Sequence changes in a nanobody modelled against a RelE/ParE family toxin

The target was a type II toxin-antitoxin system RelE/ParE family toxin from Bacteroidales, possibly a single domain of the protein.

Target sequence: MSKMLGWSDKAKEDLEEIFEFYFFKNPQLAARIHDGILDEAERLIEWPEVGQIEDELVRFNLEYPFRRLVTRNGLFKLIYYIVDDSVIISRVWCCRKDPLDFE

Starting nanobody (VHH), numbered sequentially along the chain: EVQLVESGGGLVQPGGSLRLSCAASGRNFDTKDTGWFRQAPGKGRELVASIAVIIGFKYYPDSVEGRFTISRDNAKRMVYLQMNSLRAEDTAVYYCAAGRFGFDPERYPYWGQGTQVTVSS

Co-folded model of the target and the binder:
Amino acid sequence: MSKMLGWSDKAKEDLEEIFEFYFFKNPQLAARIHDGILDEAERLIEWPEVGQIEDELVRFNLEYPFRRLVTRNGLFKLIYYIVDDSVIISRVWCCRKDPLDFE
Amino acid sequence: EVQLVESGGGLVQPGGSLRLSCAASGRNFDTKDTGWFRQAPGKGRELVASIAVIIGFKYYPDSVEGRFTISRDNAKRMVYLQMNSLRAEDTAVYYCAAGRFGFDPERYPYWGQGTQVTVSS
């Protein structure tokens, strides 16, 4: 059964920051980066458990553990959790981001 | 399937204003990006406004920046184009489109029927 896909306010801010960074340099590239992130997020509708549980973030949500999924280009991580019929994208991180900086 | 219906076109004098509306129906509108295109006779469809809905980012080409404003009301399932300081070269059929944020028509699989805007003395 397909899940609904949601984005936290913080994840929207992350995505906007990524988009604007690339848009200043090259608008076409920004659109492609945006597409790639959205495409990975949409995979979670059908395959919500495809991401690994993020052990370093367990303390922030013991009931609905955070998971991570790296985008195809290897540059970004989707940090998300699954609750009821929804997948909630909590952050969009650069892959070198330390999980201890989650807050 | 998203379905789109434009309205609000008409005849207006140079320097005037019009507000175009786009009523959306169907599933998944809330997550689809939207844009407005225009097509003058003998020309291809040209983007005049686009919005990436998740991040609220709005884009306008130089030809209309400062004069046109796209906005969106998800609760009413409406997309709007406010057009101010209209010029004769703005004369075209205006189309509402839905899909993924981008600059070219192929990024938008869903289209309305169009509404005519004519700017003339």
């Amino acid at each position: 059964m397909s899940k609904m896909l949601g984005w936290s306010d913080k994840a929207k801010e992350d995505l906007e920051e990524i988009f604007e960074f690339y848009f200043f340099k090259n608008p076409q590239l920004a659109a492609r980066i945006h597409d790639g992130i959205l495409d990975e997020a949409e995979r979670l509708i059908e395959w919500p458990e495809v991401g690994q549980i993020e052990d370093e973030l367990v303390r922030f949500n013991l009931e609905y553990p955070f998971r991570r999924l790296v985008t195809r280009n290897g540059l970004f991580k989707l940090i998300y959790y699954i609750v009821d019929d929804s997948v909630i994208i909590s952050r969009v991180w650069c892959c070198r981001k330390d999980p201890l900086d989650f807050e | 399937e998203v379905q789109l219906v434009e309205s609000g076109g008409g005849l207006v004098q140079p320097g005037g204003s019009l507000r175009l509306s786009c009523a959306a129906s169907g599933r998944n509108f809330d997550t689809k990006d939207t844009g407005w295109f225009r097509q003058a006779p003998g020309k291809g469809r040209e983007l005049v406004a686009s919005i990436a809905v998740i991040i609220g980012f709005k884009y306008y080409p130089d030809s209309v920046e400062g004069r046109f404003t796209i906005s969106r009301d998800n609760a009413k399932r409406m997309v709007y184009l406010q057009m101010n300081s209209l010029r004769a070269e703005d004369t075209a059929v205006y189309y509402c489109a839905a899909g993924r944020f981008g600059f070219d028509p192929e990024r938008y699989p869903y289209w309305g029927q169009g509404t005519q805007v004519t700017v003339s003395s």

All structures and all effects of mutations described here were inferred from computational predictions and were not measured.

Trial 1 introduced I54W and F57T in CDR2 of the nanobody and R107H in CDR3. I54 had rested against target W7 and L15, F57 had lain against target F19 and F23, and R107 had formed a salt bridge with target D35. Next to the starting design, the variant was predicted to bind far worse. No reliable binding pose emerged. Added bulk at 54, loss of a ring at 57 or loss of charge at 107 could each have contributed, and the starting design remained the parent sequence.

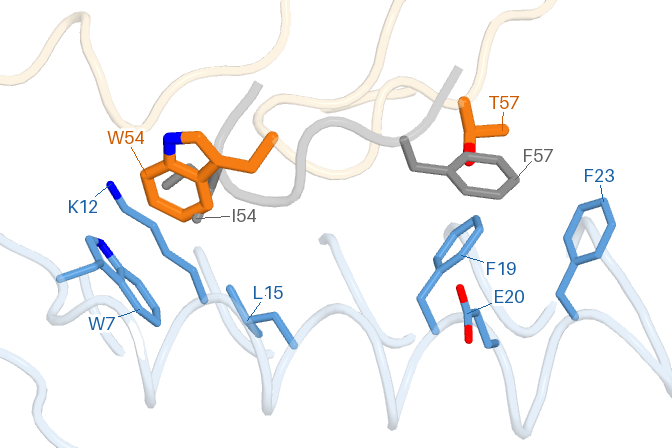
I54W and F57T near target W7, L15, F19 and F23, with old side chains in gray, new ones in orange and target residues in blue. Each close-up shows one of several predicted models, with close polar atoms joined by dashes; only those that persist from model to model count as bonds in the text.

Trial 2 combined I54W, I55K and F57D, all in CDR2. Between them, the original residues had covered target W7, L15, E16, F19 and F23. The prediction marked this as probably a much worse binder, and again the nanobody could not be placed with confidence. Two charges on a largely nonpolar surface would be costly to bury, although their effect was inseparable from that of the tryptophan.

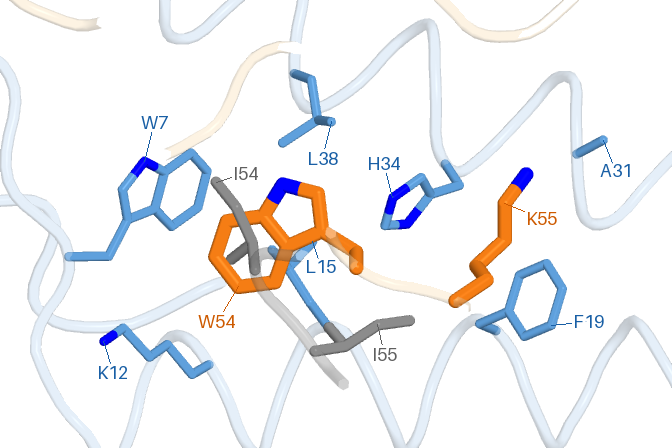
I54W and I55K with target W7, K12, L15, F19 and H34.

Trial 3 made T31R in CDR1, I54L in CDR2 and D104E in CDR3. T31 had made no consistent contact, I54 had sat on target W7 and L15, and D104 had only grazed target Q28. The combination merited a look because it improved predicted binding. L54 kept both contacts and added target K12, E104 formed a hydrogen bond with target Q28, and R31 brushed target I45. The different branching of leucine and the longer reach of glutamate were both plausible benefits, but neither was isolated. All three mutations entered the parent sequence.

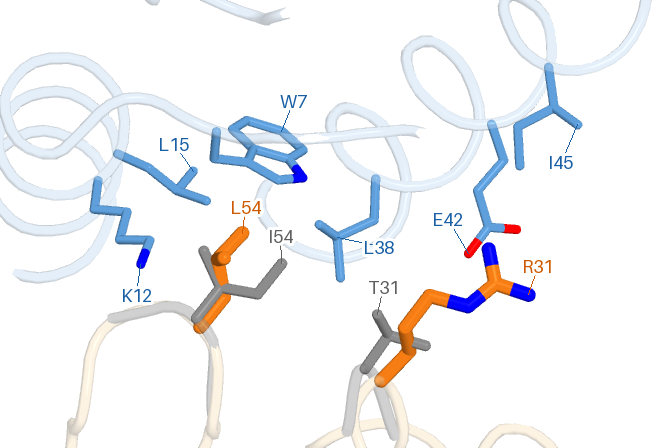
I54L and T31R with target W7, K12, L15 and I45.

Trial 4 paired the reversion R31T with I55F and F57L. R31 had been at the fringe of target I45, I55 had contacted target L15, E16 and F19, and F57 had contacted target F19, E20 and F23. Compared with the parent sequence, the variant was expected to bind much more weakly. It had no dependable pose. Both CDR2 replacements were hydrophobic, which suggested that shape also mattered here, though a cost from the reversion could not be excluded.

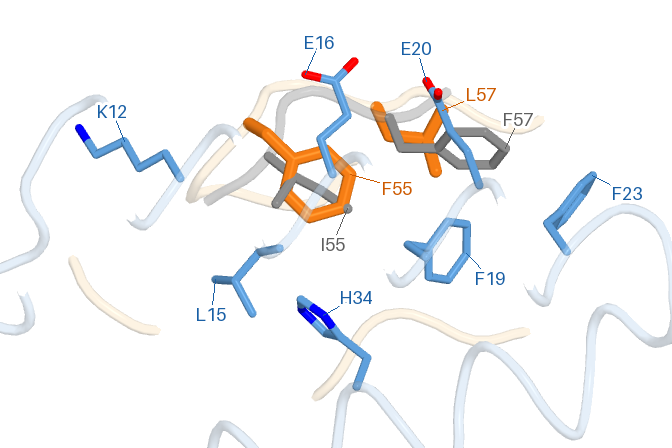
I55F and F57L with target L15, E16, F19, E20 and F23.

Trial 5 comprised F57L and Y59F in CDR2 and F101T in CDR3. These aromatic residues had gathered around two target rings, with F57 on both F19 and F23, Y59 on F23 and F101 on F19. The result was probably a far poorer binder, according to the model. L57 and F59 packed only on target F19, and T101 scarcely reached the target. Nanobody F103 lost target F23, R100 lost its salt bridge to target D35, and nanobody D33 came close to that same negative charge. Disruption of the aromatic cluster seemed to have shifted the wider interface.

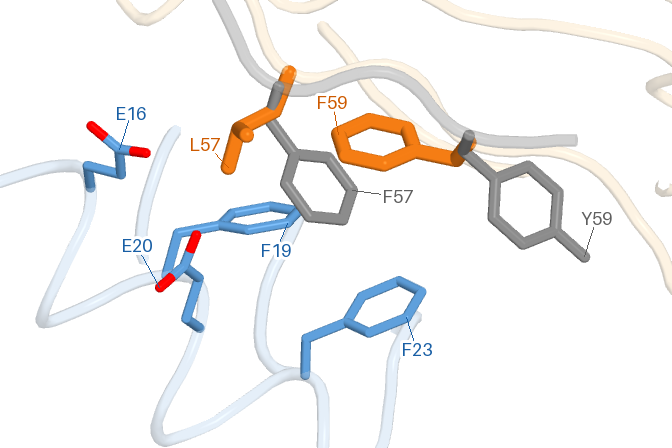
F57L and Y59F with target E16, F19, E20 and F23.

Trial 6 was the single mutation A52Q in CDR2, where the alanine had only just reached target H34. It was notable for strengthening predicted binding. Q52 packed against target F19, while nanobody I55 gained target H34 and F101 gained target F23 and A31. The longer side chain probably filled spare room beside F19 and helped its neighbours settle. A52Q was carried forward.

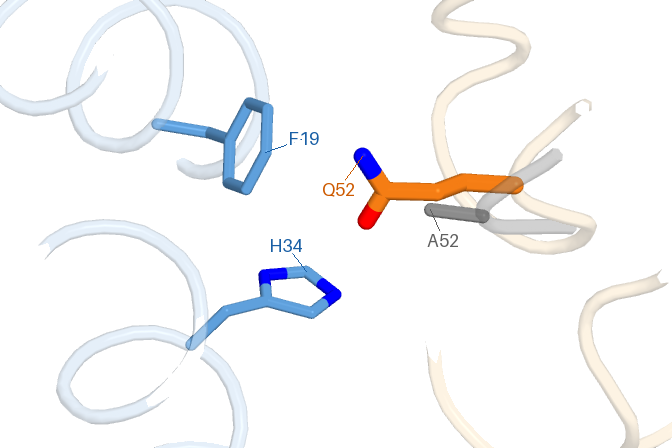
A52Q with target F19 and H34.

Trial 7 combined L54V, I55F and F103A. L54 had touched target W7, K12 and L15, I55 had touched target L15, E16, F19 and H34, and F103 in CDR3 had covered target F23, P27 and Q28. Beside the parent sequence, this variant had far weaker computed binding. V54 lost K12, F55 lost H34, and A103 made no lasting contact. Nanobody Q52 moved from target F19 to a hydrogen bond with H34, R31 packed on target I45, and F101 lost target F23 and A31. The new contacts apparently did not make up for the lost packing.

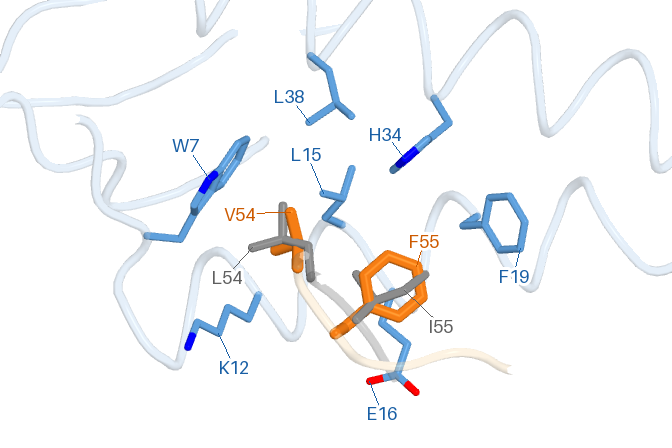
I55F and L54V with target W7, K12, L15, E16, F19 and H34.

Trial 8 tested Y59N, replacing a CDR2 ring that had rested on target F23. The model indicated a probable loss of affinity. N59 hardly touched F23, and nanobody F101 also lost that residue. I55 left target H34, and the salt bridge from R100 to target D35 disappeared. A short polar side chain presumably could not cover F23 or support the surrounding contacts as tyrosine had.

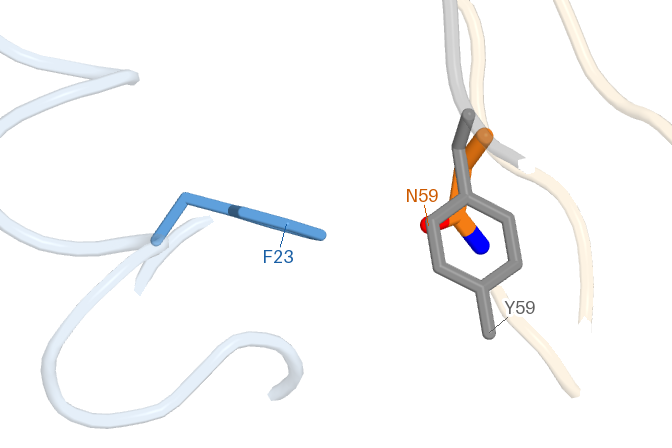
Y59N with target F23.

Trial 9 introduced Q52L, F103L and the reversion E104D. Q52 had lain on target F19, F103 had lain on target F23, P27 and Q28, and E104 no longer held a steady contact in the parent sequence. The set was of interest because it left predicted binding about the same. L52 packed on target F19 and H34, L103 only skimmed target P27, and D104 made no regular contact. Nanobody R100 also lost target L38. A gain at 52 may have offset a loss at 103, or each change may have mattered little. The parent sequence was kept.

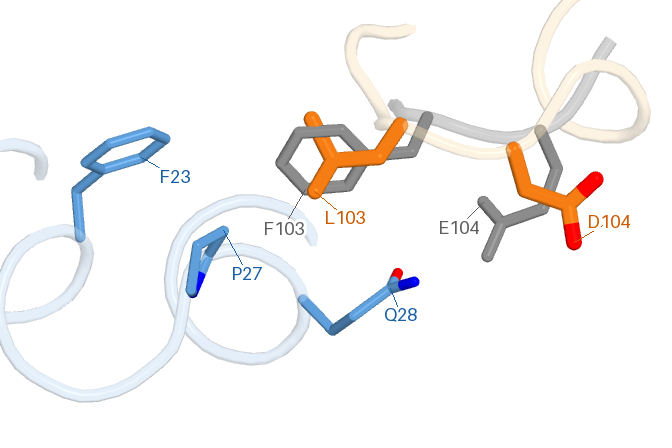
F103L and E104D with target F23, P27 and Q28.

Trial 10 made R107Y in CDR3, at the arginine that had paired with target D35. Relative to the parent sequence, the variant was predicted to bind far less well. Y107 made only slight contact with target Q28. Nanobody R100 packed against D35 but lost target L38, and F101 lost target F23. Tyrosine could not supply a positive charge, so the missing salt bridge was the likeliest cause.

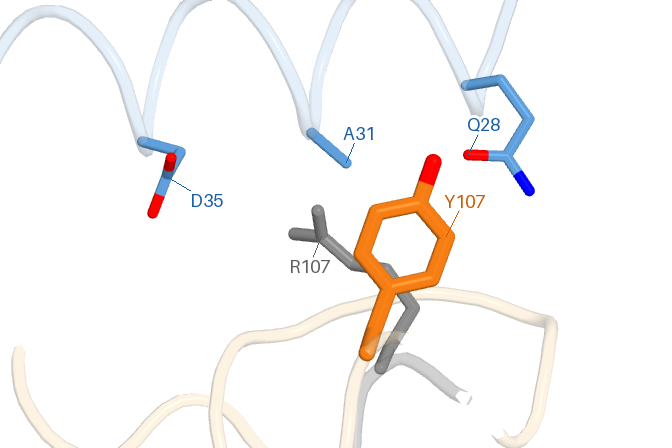
R107Y with target Q28, A31 and D35.

Trial 11 tested F101L in CDR3, where the phenylalanine had contacted target F19, F23 and A31. The calculation pointed to a much weaker binder. No trustworthy pose was found, so new contacts could not be assigned. Because leucine preserved hydrophobicity, the size and flat face of the ring were probably what this site required.

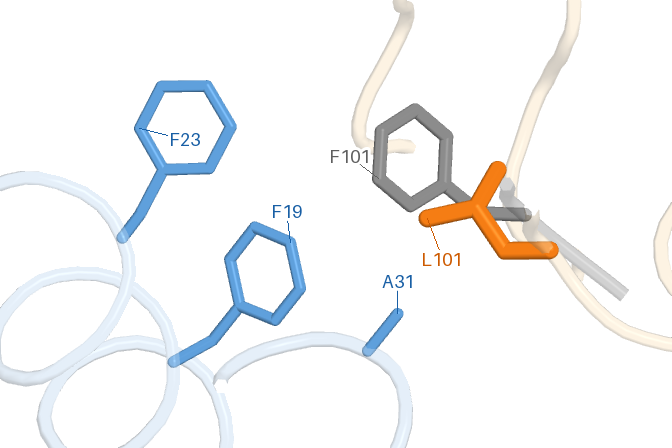
F101L with target F19, F23 and A31.

Trial 12 made R100Y in CDR3. R100 had formed salt bridges with target D35, D39 and E42 and had packed on target L38. The mutation deserved attention because it sharply impaired predicted binding. Y100 retained only a glancing contact with D35. A neutral ring appeared to be a poor substitute for a long, positive side chain facing a group of carboxylates.

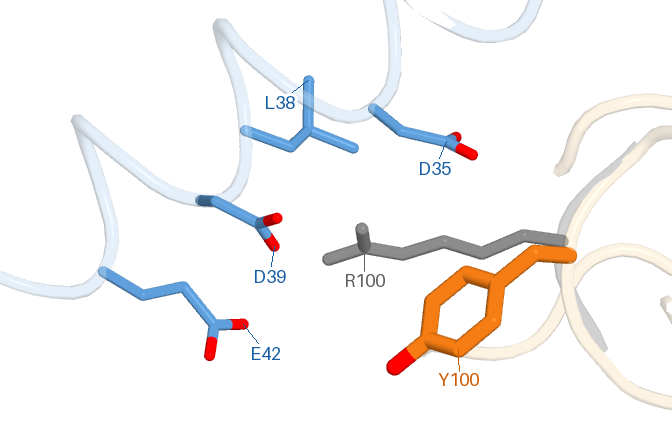
R100Y with target D35, L38, D39 and E42.

Trial 13 replaced the same arginine, the partner of target D35, L38, D39 and E42, through R100W. Next to the parent sequence, the variant bound far worse in the model. W100 likewise only grazed D35. Nanobody L54 picked up target L38, while F101 lost target A31. The agreement between two aromatic replacements supported the inference that this position depended on charge pairing.

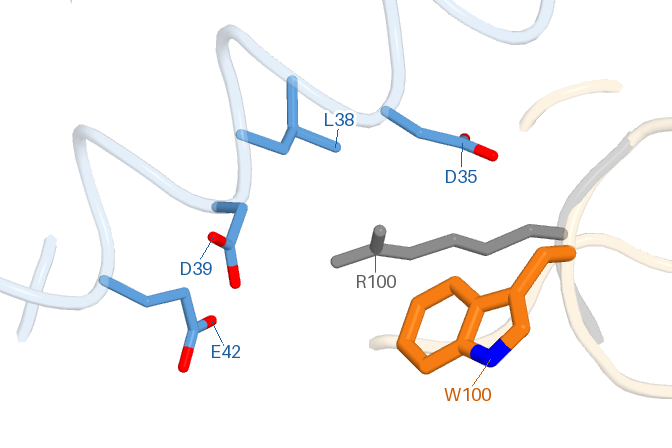
R100W with target D35, L38, D39 and E42.

Trial 14 introduced V53W in CDR2, at a residue that had made no steady contact with the target. The prediction identified it as probably a better binder. W53 itself only brushed target L38, but nanobody L54 now packed on that residue. R100 gave up L38 and its salt bridge to target E42, and packed against target D35. The tryptophan may have acted indirectly by adjusting the loop, though the contacts did not clearly explain the gain. V53W joined the parent sequence.

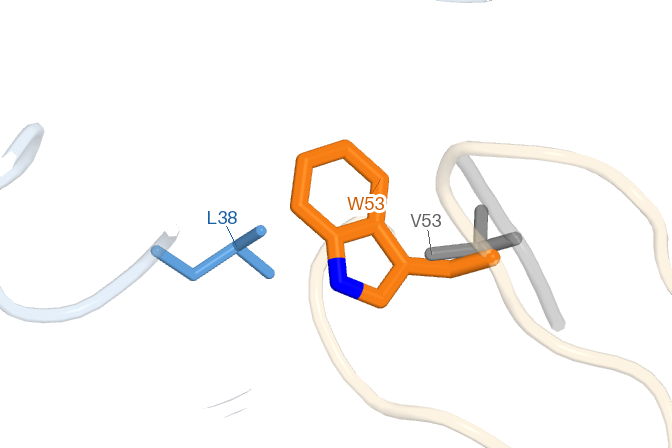
V53W with target L38.

Trial 15 tested L54F, where the leucine had been lodged among target W7, K12, L15 and L38. It was worth noting because it lowered predicted affinity. F54 kept all of these partners and added a backbone hydrogen bond to K12, but neighbouring nanobody I55 lost target L15. The larger ring may have crowded a site better matched to leucine.

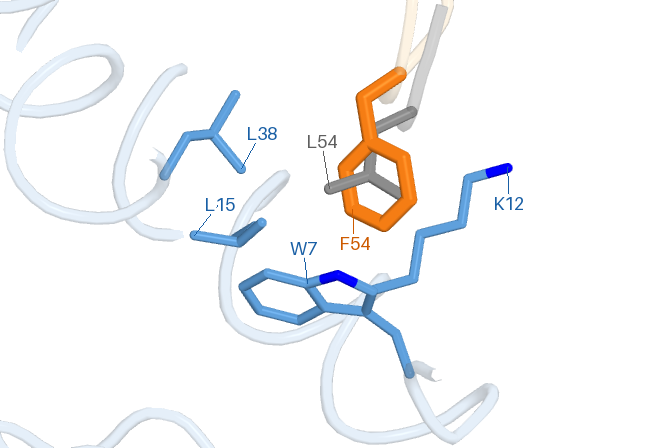
L54F with target W7, K12, L15 and L38.

Trial 16 made F103D in CDR3, replacing a ring that by then rested on target P27 and Q28. Against the parent sequence, the variant was expected to bind worse. D103 found no stable partner, nanobody F101 lost target F23 and A31, and nanobody D33 approached the like-charged target D35. The phenylalanine had probably helped to position CDR3, a role that a small charged residue could not fill.

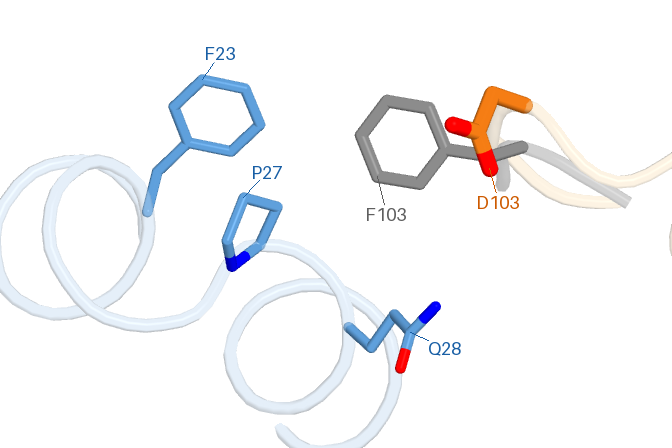
F103D with target F23, P27 and Q28.

Trial 17 combined I55F, F57L and F101V. All three original residues had touched target F19, with I55 also on target L15, E16 and H34, F57 on target E20 and F23, and F101 on target F23 and A31. By prediction, this was probably a far weaker binder, and no convincing pose was obtained. The loss at 101 alone might have sufficed, given the earlier result for F101L, so the CDR2 mutations could not be judged separately.

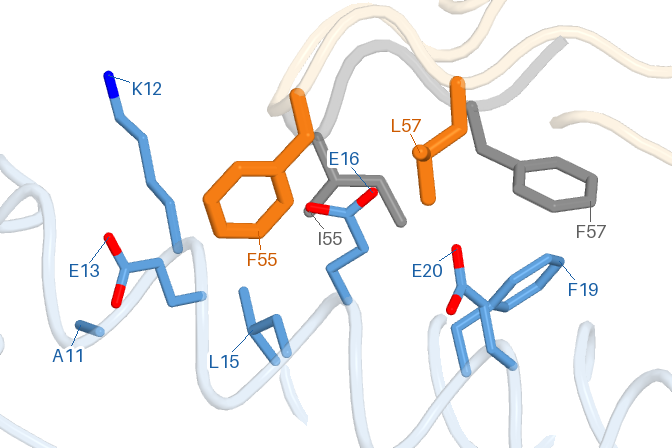
I55F and F57L, with the variant laid onto the earlier design's pose, near target K12, L15, E16, F19 and E20.

Trial 18 comprised L54V, I55L and F101M. L54 and I55 had spanned the target surface around W7, L15, H34 and L38, and F101 had met target F19, F23 and A31. These conservative mutations warranted a look because they greatly reduced predicted binding. The model could not settle on a pose. Removal of the ring at 101 was again a plausible cause, possibly compounded by altered shapes in CDR2.

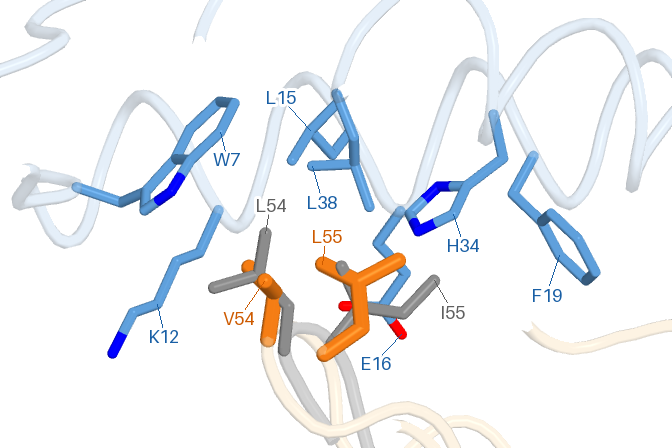
I55L and L54V with target W7, K12, L15, F19, H34 and L38.

Trial 19 tested F103Y, adding a hydroxyl to the ring that had contacted target P27 and Q28. Compared with the parent sequence, the variant was predicted to bind far worse. Y103 kept only P27, while nanobody E104 formed a hydrogen bond with Q28. F101 lost target A31, and nanobody D33 again drew near target D35. The hydroxyl may have displaced the loop, but these modest changes did not fully account for so large an effect.

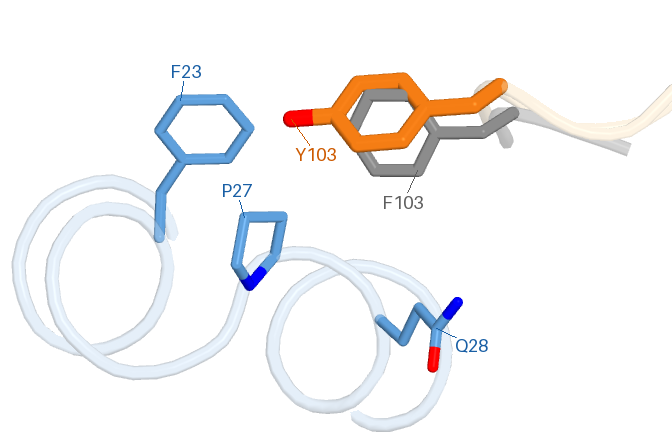
F103Y with target F23, P27 and Q28.

The best design overall was that of trial 14, which carried T31R, A52Q, V53W, I54L and D104E. It had a confidently modelled interface and was predicted to bind far better than the starting design.

Final nanobody sequence: EVQLVESGGGLVQPGGSLRLSCAASGRNFDRKDTGWFRQAPGKGRELVASIQWLIGFKYYPDSVEGRFTISRDNAKRMVYLQMNSLRAEDTAVYYCAAGRFGFEPERYPYWGQGTQVTVSS

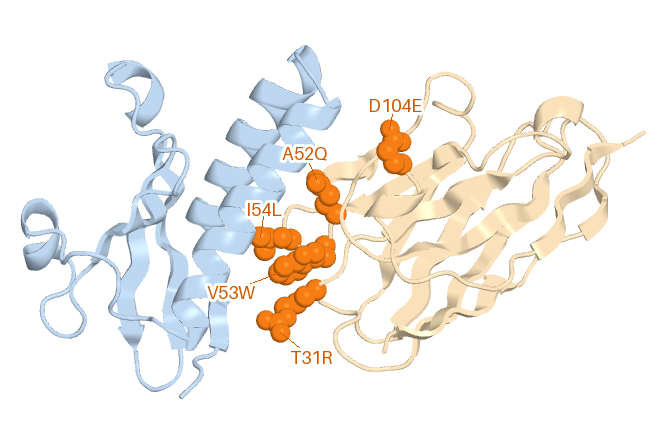
The whole final complex, with the target in pale blue, the nanobody in pale orange and the side chains that differ from the start as orange spheres.

Taken together, the predictions favored a binder that enclosed target F19 and F23 with closely fitting side chains and met the nearby acidic residues with positive charge. Single mutations supported phenylalanine at nanobody 101, tyrosine at 59 and arginine at both 100 and 107, facing target D39 and D35. They also supported glutamine over alanine at 52, tryptophan over valine at 53, and leucine over phenylalanine at 54, beside target W7, K12, L15 and L38. Phenylalanine was preferred at 103, against target P27 and Q28, although leucine was tolerated in one combination. I55 and F57 contacted target F19 and were best left in place, but they were changed only alongside other residues, as were positions 31 and 104. The predictions disfavored aromatic replacements for either interface arginine, removal of the ring at 101, a short polar residue at 59, added bulk at 54, and aspartate or tyrosine at 103.